Biochemist: The target is an Imm53 family immunity protein from Pseudonocardiaceae: MSGGELNPLQFLQGWYRDQCNEDWEHEFGIRMETLDNPGWHVVVDVVDTDLEGKKFERRWSEADESRWIWAAADGESYDLTCDPLSLEKGLEWFREFAEGAAYSPPMQREK

The starting antibody Fv is: VH: QITLKESGPTLVKPTQTLTLTCTVSGFSIADYMMHWIRQPPGKALEWLGVIGLLGAKLYNAAFMSRLTITKDNSKNQVVLTMNNMDPVDTATYYCARDNDDLHALDYWGQGTLVTVSS VL: DIQMTQSPSSLSASVGDRVTITCKASQDVDYYVAWYQQKPGKAPKLLIYDASNRYTGVPDRFSGSGYGTDFTFTISSLQPEDIATYFCQQSLFPFLTFGQGTKLEIK

A model of the two together, with the target as the first chain:
């Protein structure tokens, strides 16, 4: 862990900036929206990035009845859905995905 | 050996609240996500919502304002509550088990007919 | 939301025929597609999961294929007991969606 490590939102901002090359950001990007459920839905395009082709099986995680995260990566996008208060933790999963070697699934709920 | 059984059949009047209980045997609902799905006569399946292992809930946005899913692990029961019923809500209602390894609903109840008429 | 569009909406075939049903997702769903059989008056039964895997006890004549947005379900040699409605379903996203169904009749 570095002493100057960014929080997950700052990581996402830096990652997005690093994809911008006057071309990628005109076709691809990041979409974040709230859900009626309620919750967050975040889609990060990874086509033409170092993350293209990087996959993991969809993953559901619950900490309690109010805290859940659902994520998947199909090689073209990273797709995150979570409860209203788990956005930061969901973005931590994106950092782990982006920084992992081949592929490392997010930590799962214990039985 | 695995069975899921929805309560009913049920007749309700418009504006009344529907309550359905899915009683499960052969596995513990503490270990599986549980779904509710409905099917209006002659129409497609409509997913209503899911309740997770620890009680986290997701609902279809079209129904979420009047839909509640709860469960009781000690009774092995999942409960659907839907407020303000309307004749268009007439359907067969199913509970189903989510198999996380298959990414699919591997066991379904037989279904229960809910009729909403004045 | 992800829409699953099946084709055809109904189909009539003879015993022994090869039957093909397609399902198109409005977005990439990887391989997270299941196929269900629903006989008249009965609950759906799982036939295929992860696009191409037969569920336990499902006869070999049922198969599936596809990845991304285009999925195919096939009955290699239609039997009389295969009269049913067939549904695809995506589970990549936590808000599940079903195709509208394909009604299969024997003639």

Structural biologist: Every structure and change in binding discussed here is predicted rather than measured.

Biochemist: Numbering each chain sequentially, what does heavy D100R do in the first round?

Structural biologist: Heavy Asp100 forms a salt bridge with target Arg58. The modelled interface is about as good after the mutation, so the parent sequence stays. Arginine only grazes target Glu57 and Arg58, suggesting that the bridge is dispensable here.

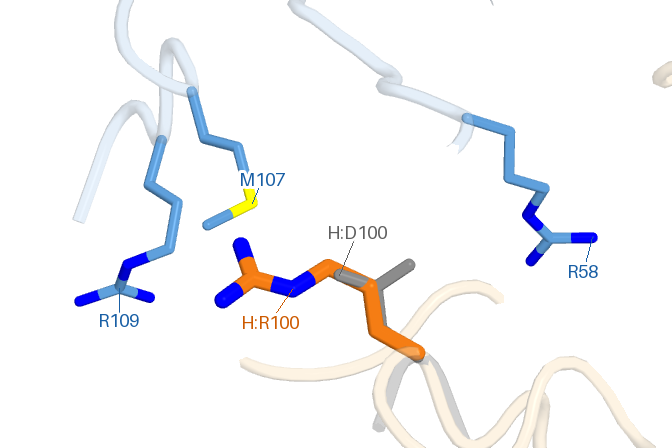
Heavy D100R is shown with the old side chain gray, the new one orange, and target Arg58, Met107 and Arg109 blue. Throughout, dashed lines are the polar contacts of just the one model drawn; the text follows the consensus of the predictions, so the two can differ.

Biochemist: What about heavy L54I with light S91Y?

Structural biologist: Heavy Leu54 lies against target Glu62, Ala63 and Asp64, with a backbone hydrogen bond to Glu62. Light Ser91 bonds to target Arg58 through both backbone and side chain. The calculation strongly disfavors the pair. No reliable binding geometry emerges, so contacts cannot explain the loss or assign it to either mutation.

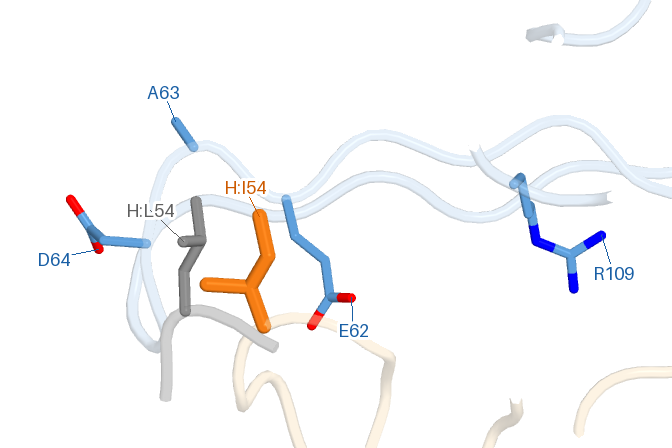
Heavy L54I is shown near target Glu62, Ala63 and Asp64.

Biochemist: How does heavy L58T fare?

Structural biologist: Heavy Leu58 touches target Asn37, Trp60 and Trp68. The mutation is computed to be neutral and is not kept. Threonine retains only Trp68, but light Pro94 and Phe95 pick up contacts with those tryptophans, which may compensate.

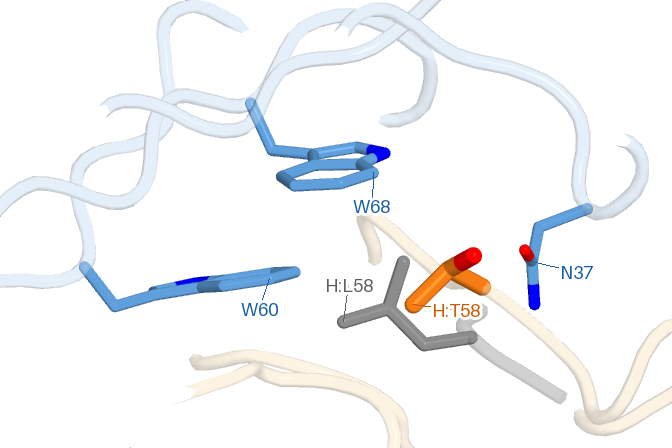
Heavy L58T appears beside target Asn37, Trp60 and Trp68.

Biochemist: And heavy L53F with light F93Y?

Structural biologist: Heavy Leu53 meets target Arg109 and bonds through its backbone to Glu62, while light Phe93 rests against target Asp79. The calculation has no real preference, so the parent stands. The new phenylalanine adds packing against target Trp60 and Glu62, and the tyrosine hydrogen-bonds to Asp79, but extra contacts need not bring a net gain.

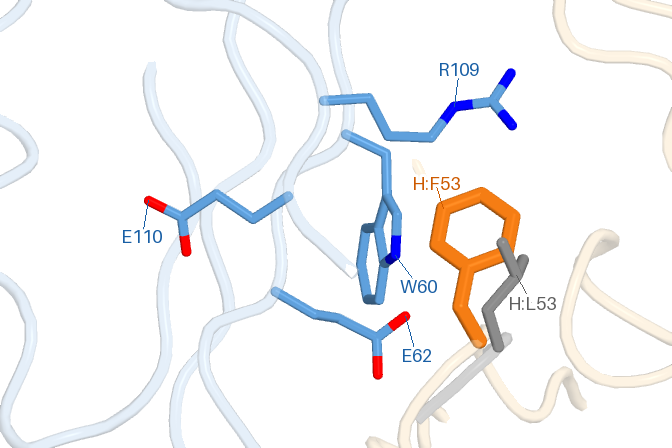
Heavy L53F is drawn with target Trp60, Glu62 and Arg109.

Biochemist: What happens with light F93I?

Structural biologist: This replaces the same CDR-L3 ring beside target Asp79. The modelled interface improves, and the mutation enters the parent sequence. Isoleucine contacts target His41 instead, while heavy Ala61 reaches target Asp36 and Asn37. A smaller, branched side chain may let the antibody settle more comfortably.

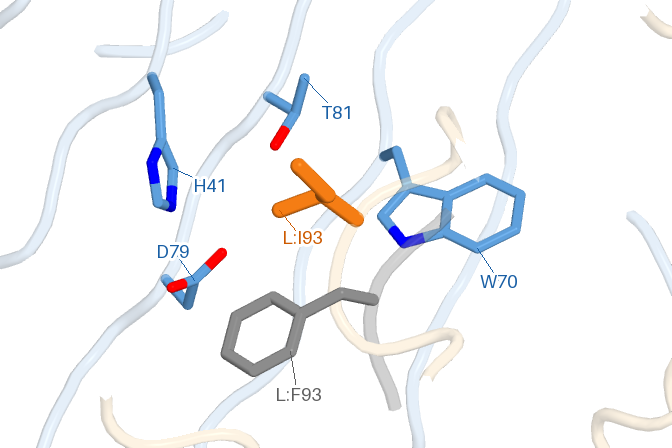
Light F93I is shown among target His41, Trp70, Asp79 and Thr81.

Biochemist: On that parent, what does heavy D98S do?

Structural biologist: Heavy Asp98, in CDR-H3, now only brushes target Arg58. The mutation is computed to be unfavorable. Serine makes no lasting contact, and heavy Asp100 loses its bridge to Arg58. Since that bridge seems dispensable in the first round, Asp98 may instead matter for the loop's shape.

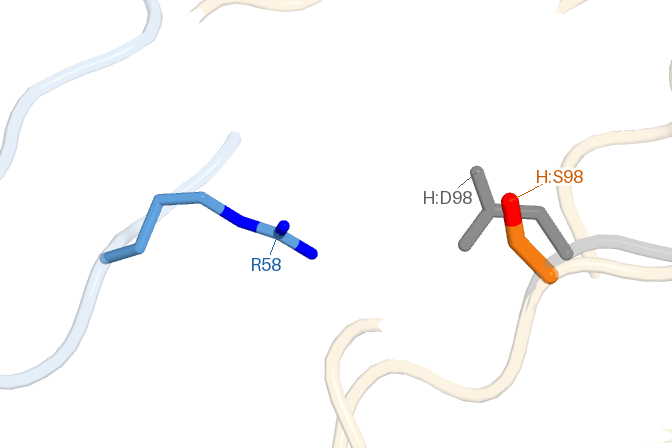
Heavy D98S appears with target Arg58.

Biochemist: What about heavy G52W and A56T together?

Structural biologist: In CDR-H2, Gly52 scarcely reaches target Glu62, while Ala56 touches target Trp60, Glu62 and Glu65 and makes a backbone bond to Glu62. The calculation favors the pair, and both are carried forward. Heavy Trp52 nestles against target Trp60, Glu62, Trp68 and Trp70. Heavy Thr56 adds hydrogen bonds to target Glu62 and the backbone of Asp64 and Glu65. Filling space beside aromatic rings and satisfying polar groups could both help, but neither mutation is isolated.

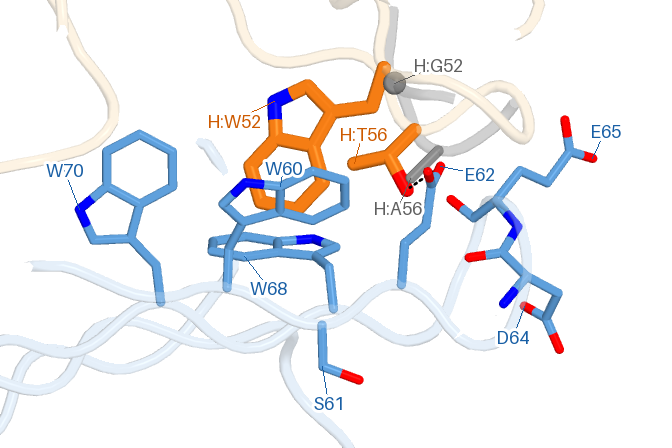
Heavy G52W and A56T are shown with target Trp60, Glu62, Asp64, Glu65, Trp68 and Trp70.

Biochemist: How does light L92F compare?

Structural biologist: Light Leu92 makes a backbone hydrogen bond to target Trp70. Phenylalanine is computed to be favorable and joins the parent sequence. It keeps that bond and spreads across target Ala72, Asp74 and Asp79, probably covering surface that leucine leaves open.

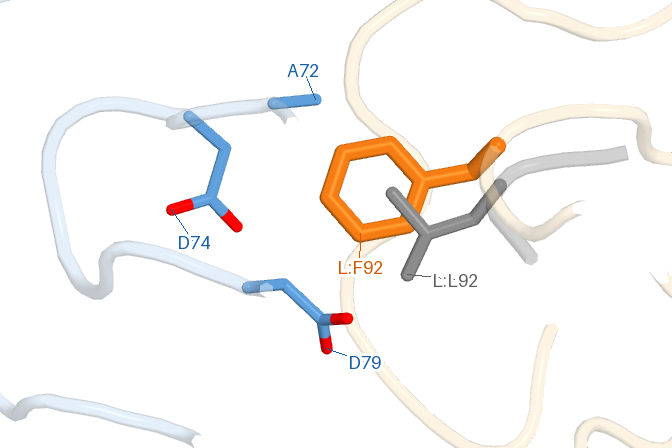
Light L92F is drawn beside target Ala72, Asp74 and Asp79.

Biochemist: And light D28E with light Y31N?

Structural biologist: In CDR-L1, Asp28 touches target Asp74 and lies near Glu76, all negatively charged, while light Tyr31 contacts target Pro106. The modelled interface holds level, and neither mutation is kept. Glutamate shifts its contact to Glu76, presumably leaving the repulsion unrelieved, and asparagine has no consistent partner.

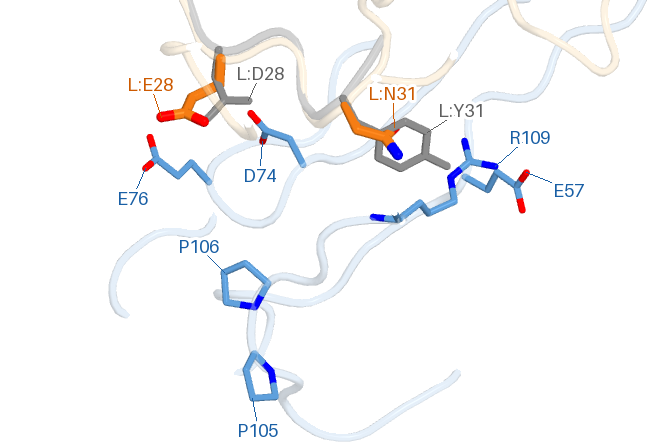
Light D28E and Y31N appear with target Asp74, Glu76 and Pro106.

Biochemist: What does light P94G do?

Structural biologist: Light Pro94 sits against target Trp70 and Thr81. With glycine, the modelled interface deteriorates. Only a faint touch on Trp70 remains at this position, and new contacts elsewhere with target Arg109 do not make up for it. Proline likely supplies both packing surface and loop rigidity.

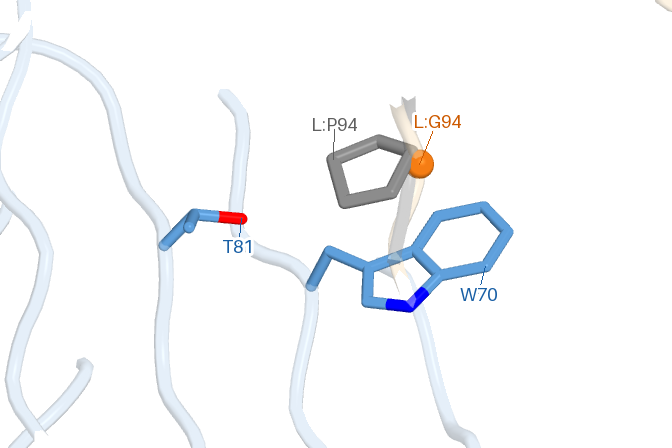
Light P94G is shown next to target Trp70 and Thr81.

Biochemist: What about light S91F?

Structural biologist: Light Ser91 hydrogen-bonds to target Arg58. The mutation makes little computed difference, leaving the parent unchanged. Phenylalanine preserves the backbone bond and exchanges the hydroxyl's bond for contact with target Trp70, apparently an even trade.

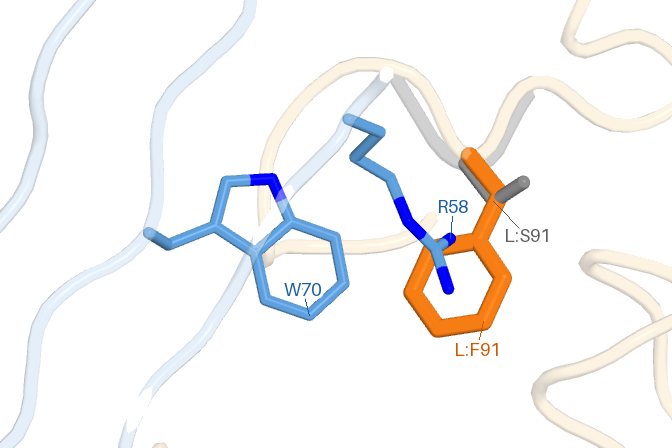
Light S91F is drawn with target Arg58 and Trp70.

Biochemist: And light S91I combined with light F95P?

Structural biologist: Alongside that serine's bonds to target Arg58, light Phe95 contacts target Leu35, Asn37 and Thr81. This pair is computed to be highly unfavorable. Isoleucine keeps the backbone bond, but proline has no stable hold on the target. Because position 91 tolerates phenylalanine, I suspect the loss of Phe95, though this round cannot separate the mutations.

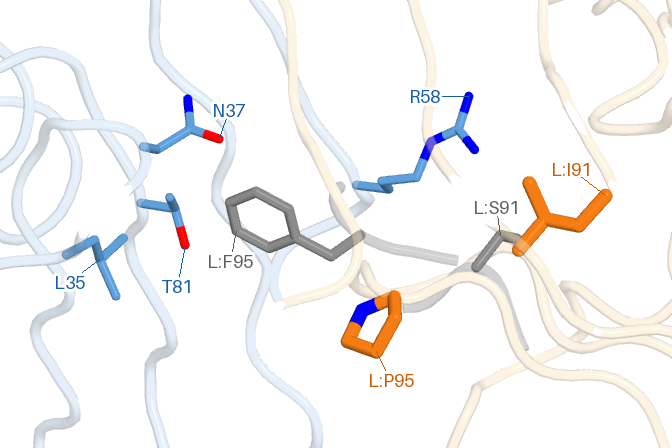
Light S91I and F95P appear among target Leu35, Asn37, Arg58 and Thr81.

Biochemist: How does light F92I fare?

Structural biologist: Light Phe92 covers target Ala72, Asp74 and Asp79. Isoleucine is disfavored by the calculation. It keeps the backbone bond to target Trp70 but otherwise reaches only Asp79. As with leucine, an aliphatic side chain seems to lack the ring's breadth.

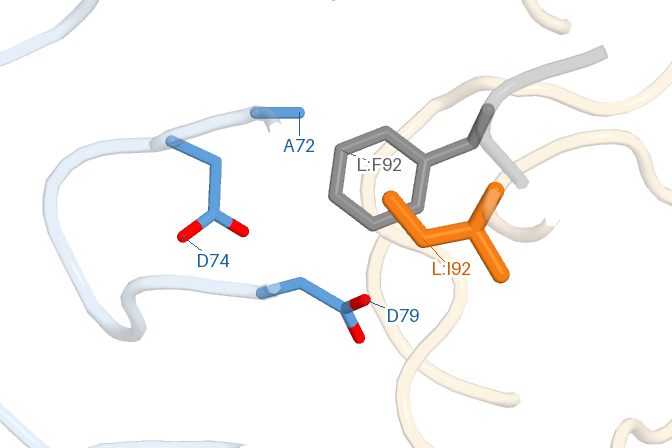
Light F92I is shown beside target Ala72, Asp74 and Asp79.

Biochemist: What happens with heavy W52I and light Y32E?

Structural biologist: Heavy Trp52 meets the target's tryptophan cluster and Glu62, while light Tyr32 lies along target Arg58 and bonds to its backbone. The modelled interface deteriorates sharply. Isoleucine loses target Trp68 and Trp70, and glutamate hardly engages Arg58 despite its opposite charge. Either missing ring could contribute.

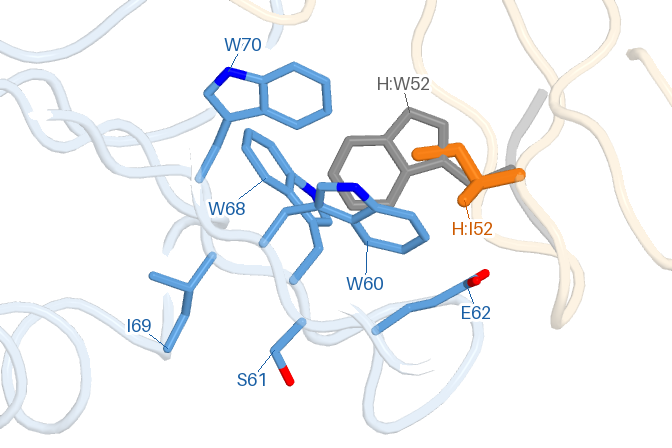
Heavy W52I is drawn with target Trp60, Glu62, Trp68 and Trp70.

Biochemist: What does light Y32S do?

Structural biologist: It removes that same tyrosine from target Arg58, and the calculation disfavors it. Serine finds no steady partner, and light Ser91 loses its bonds to Arg58, although heavy Asp98 gains a salt bridge there. The tyrosine probably helps hold the arginine against the light chain.

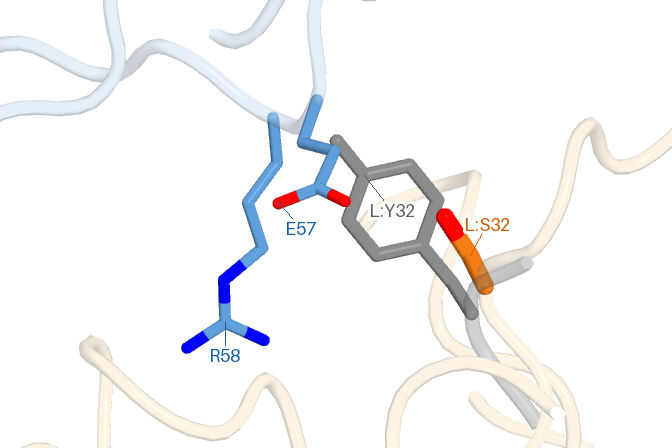
Light Y32S appears near target Glu57 and Arg58.

Biochemist: Which variant ranks highest overall?

Structural biologist: The one carrying heavy G52W and A56T with light L92F and F93I. It is strongly favored over the start, and its interface is predicted with confidence: VH: QITLKESGPTLVKPTQTLTLTCTVSGFSIADYMMHWIRQPPGKALEWLGVIWLLGTKLYNAAFMSRLTITKDNSKNQVVLTMNNMDPVDTATYYCARDNDDLHALDYWGQGTLVTVSS VL: DIQMTQSPSSLSASVGDRVTITCKASQDVDYYVAWYQQKPGKAPKLLIYDASNRYTGVPDRFSGSGYGTDFTFTISSLQPEDIATYFCQQSFIPFLTFGQGTKLEIK

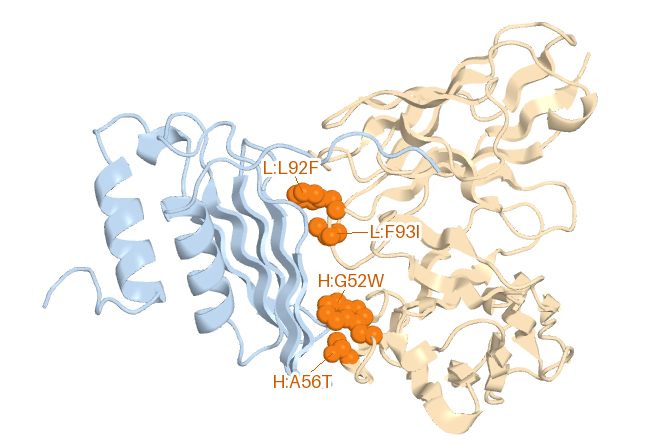
The whole final complex is shown with the target pale blue, the antibody pale orange, and side chains that differ from the start as orange spheres.

Biochemist: So what does this target want from a binder?

Structural biologist: The predictions favor covering the target's strand residues Trp60, Trp68 and Trp70 while hydrogen-bonding around Glu62. Tryptophan at heavy 52 together with threonine at heavy 56 does that. In CDR-L3, they favor a broad aromatic ring at 92, isoleucine over phenylalanine at 93, proline at 94 and probably phenylalanine at 95. Near target Arg58, they favor keeping light Tyr32 and heavy Asp98.

Heavy 58 and 100 and light 91 each tolerate the single mutation tried there. The changes to avoid are shrinking the aromatic side chains at light 32 and 92, and possibly heavy 52, putting glycine at light 94, or dropping heavy Asp98 merely because its direct contact looks slight.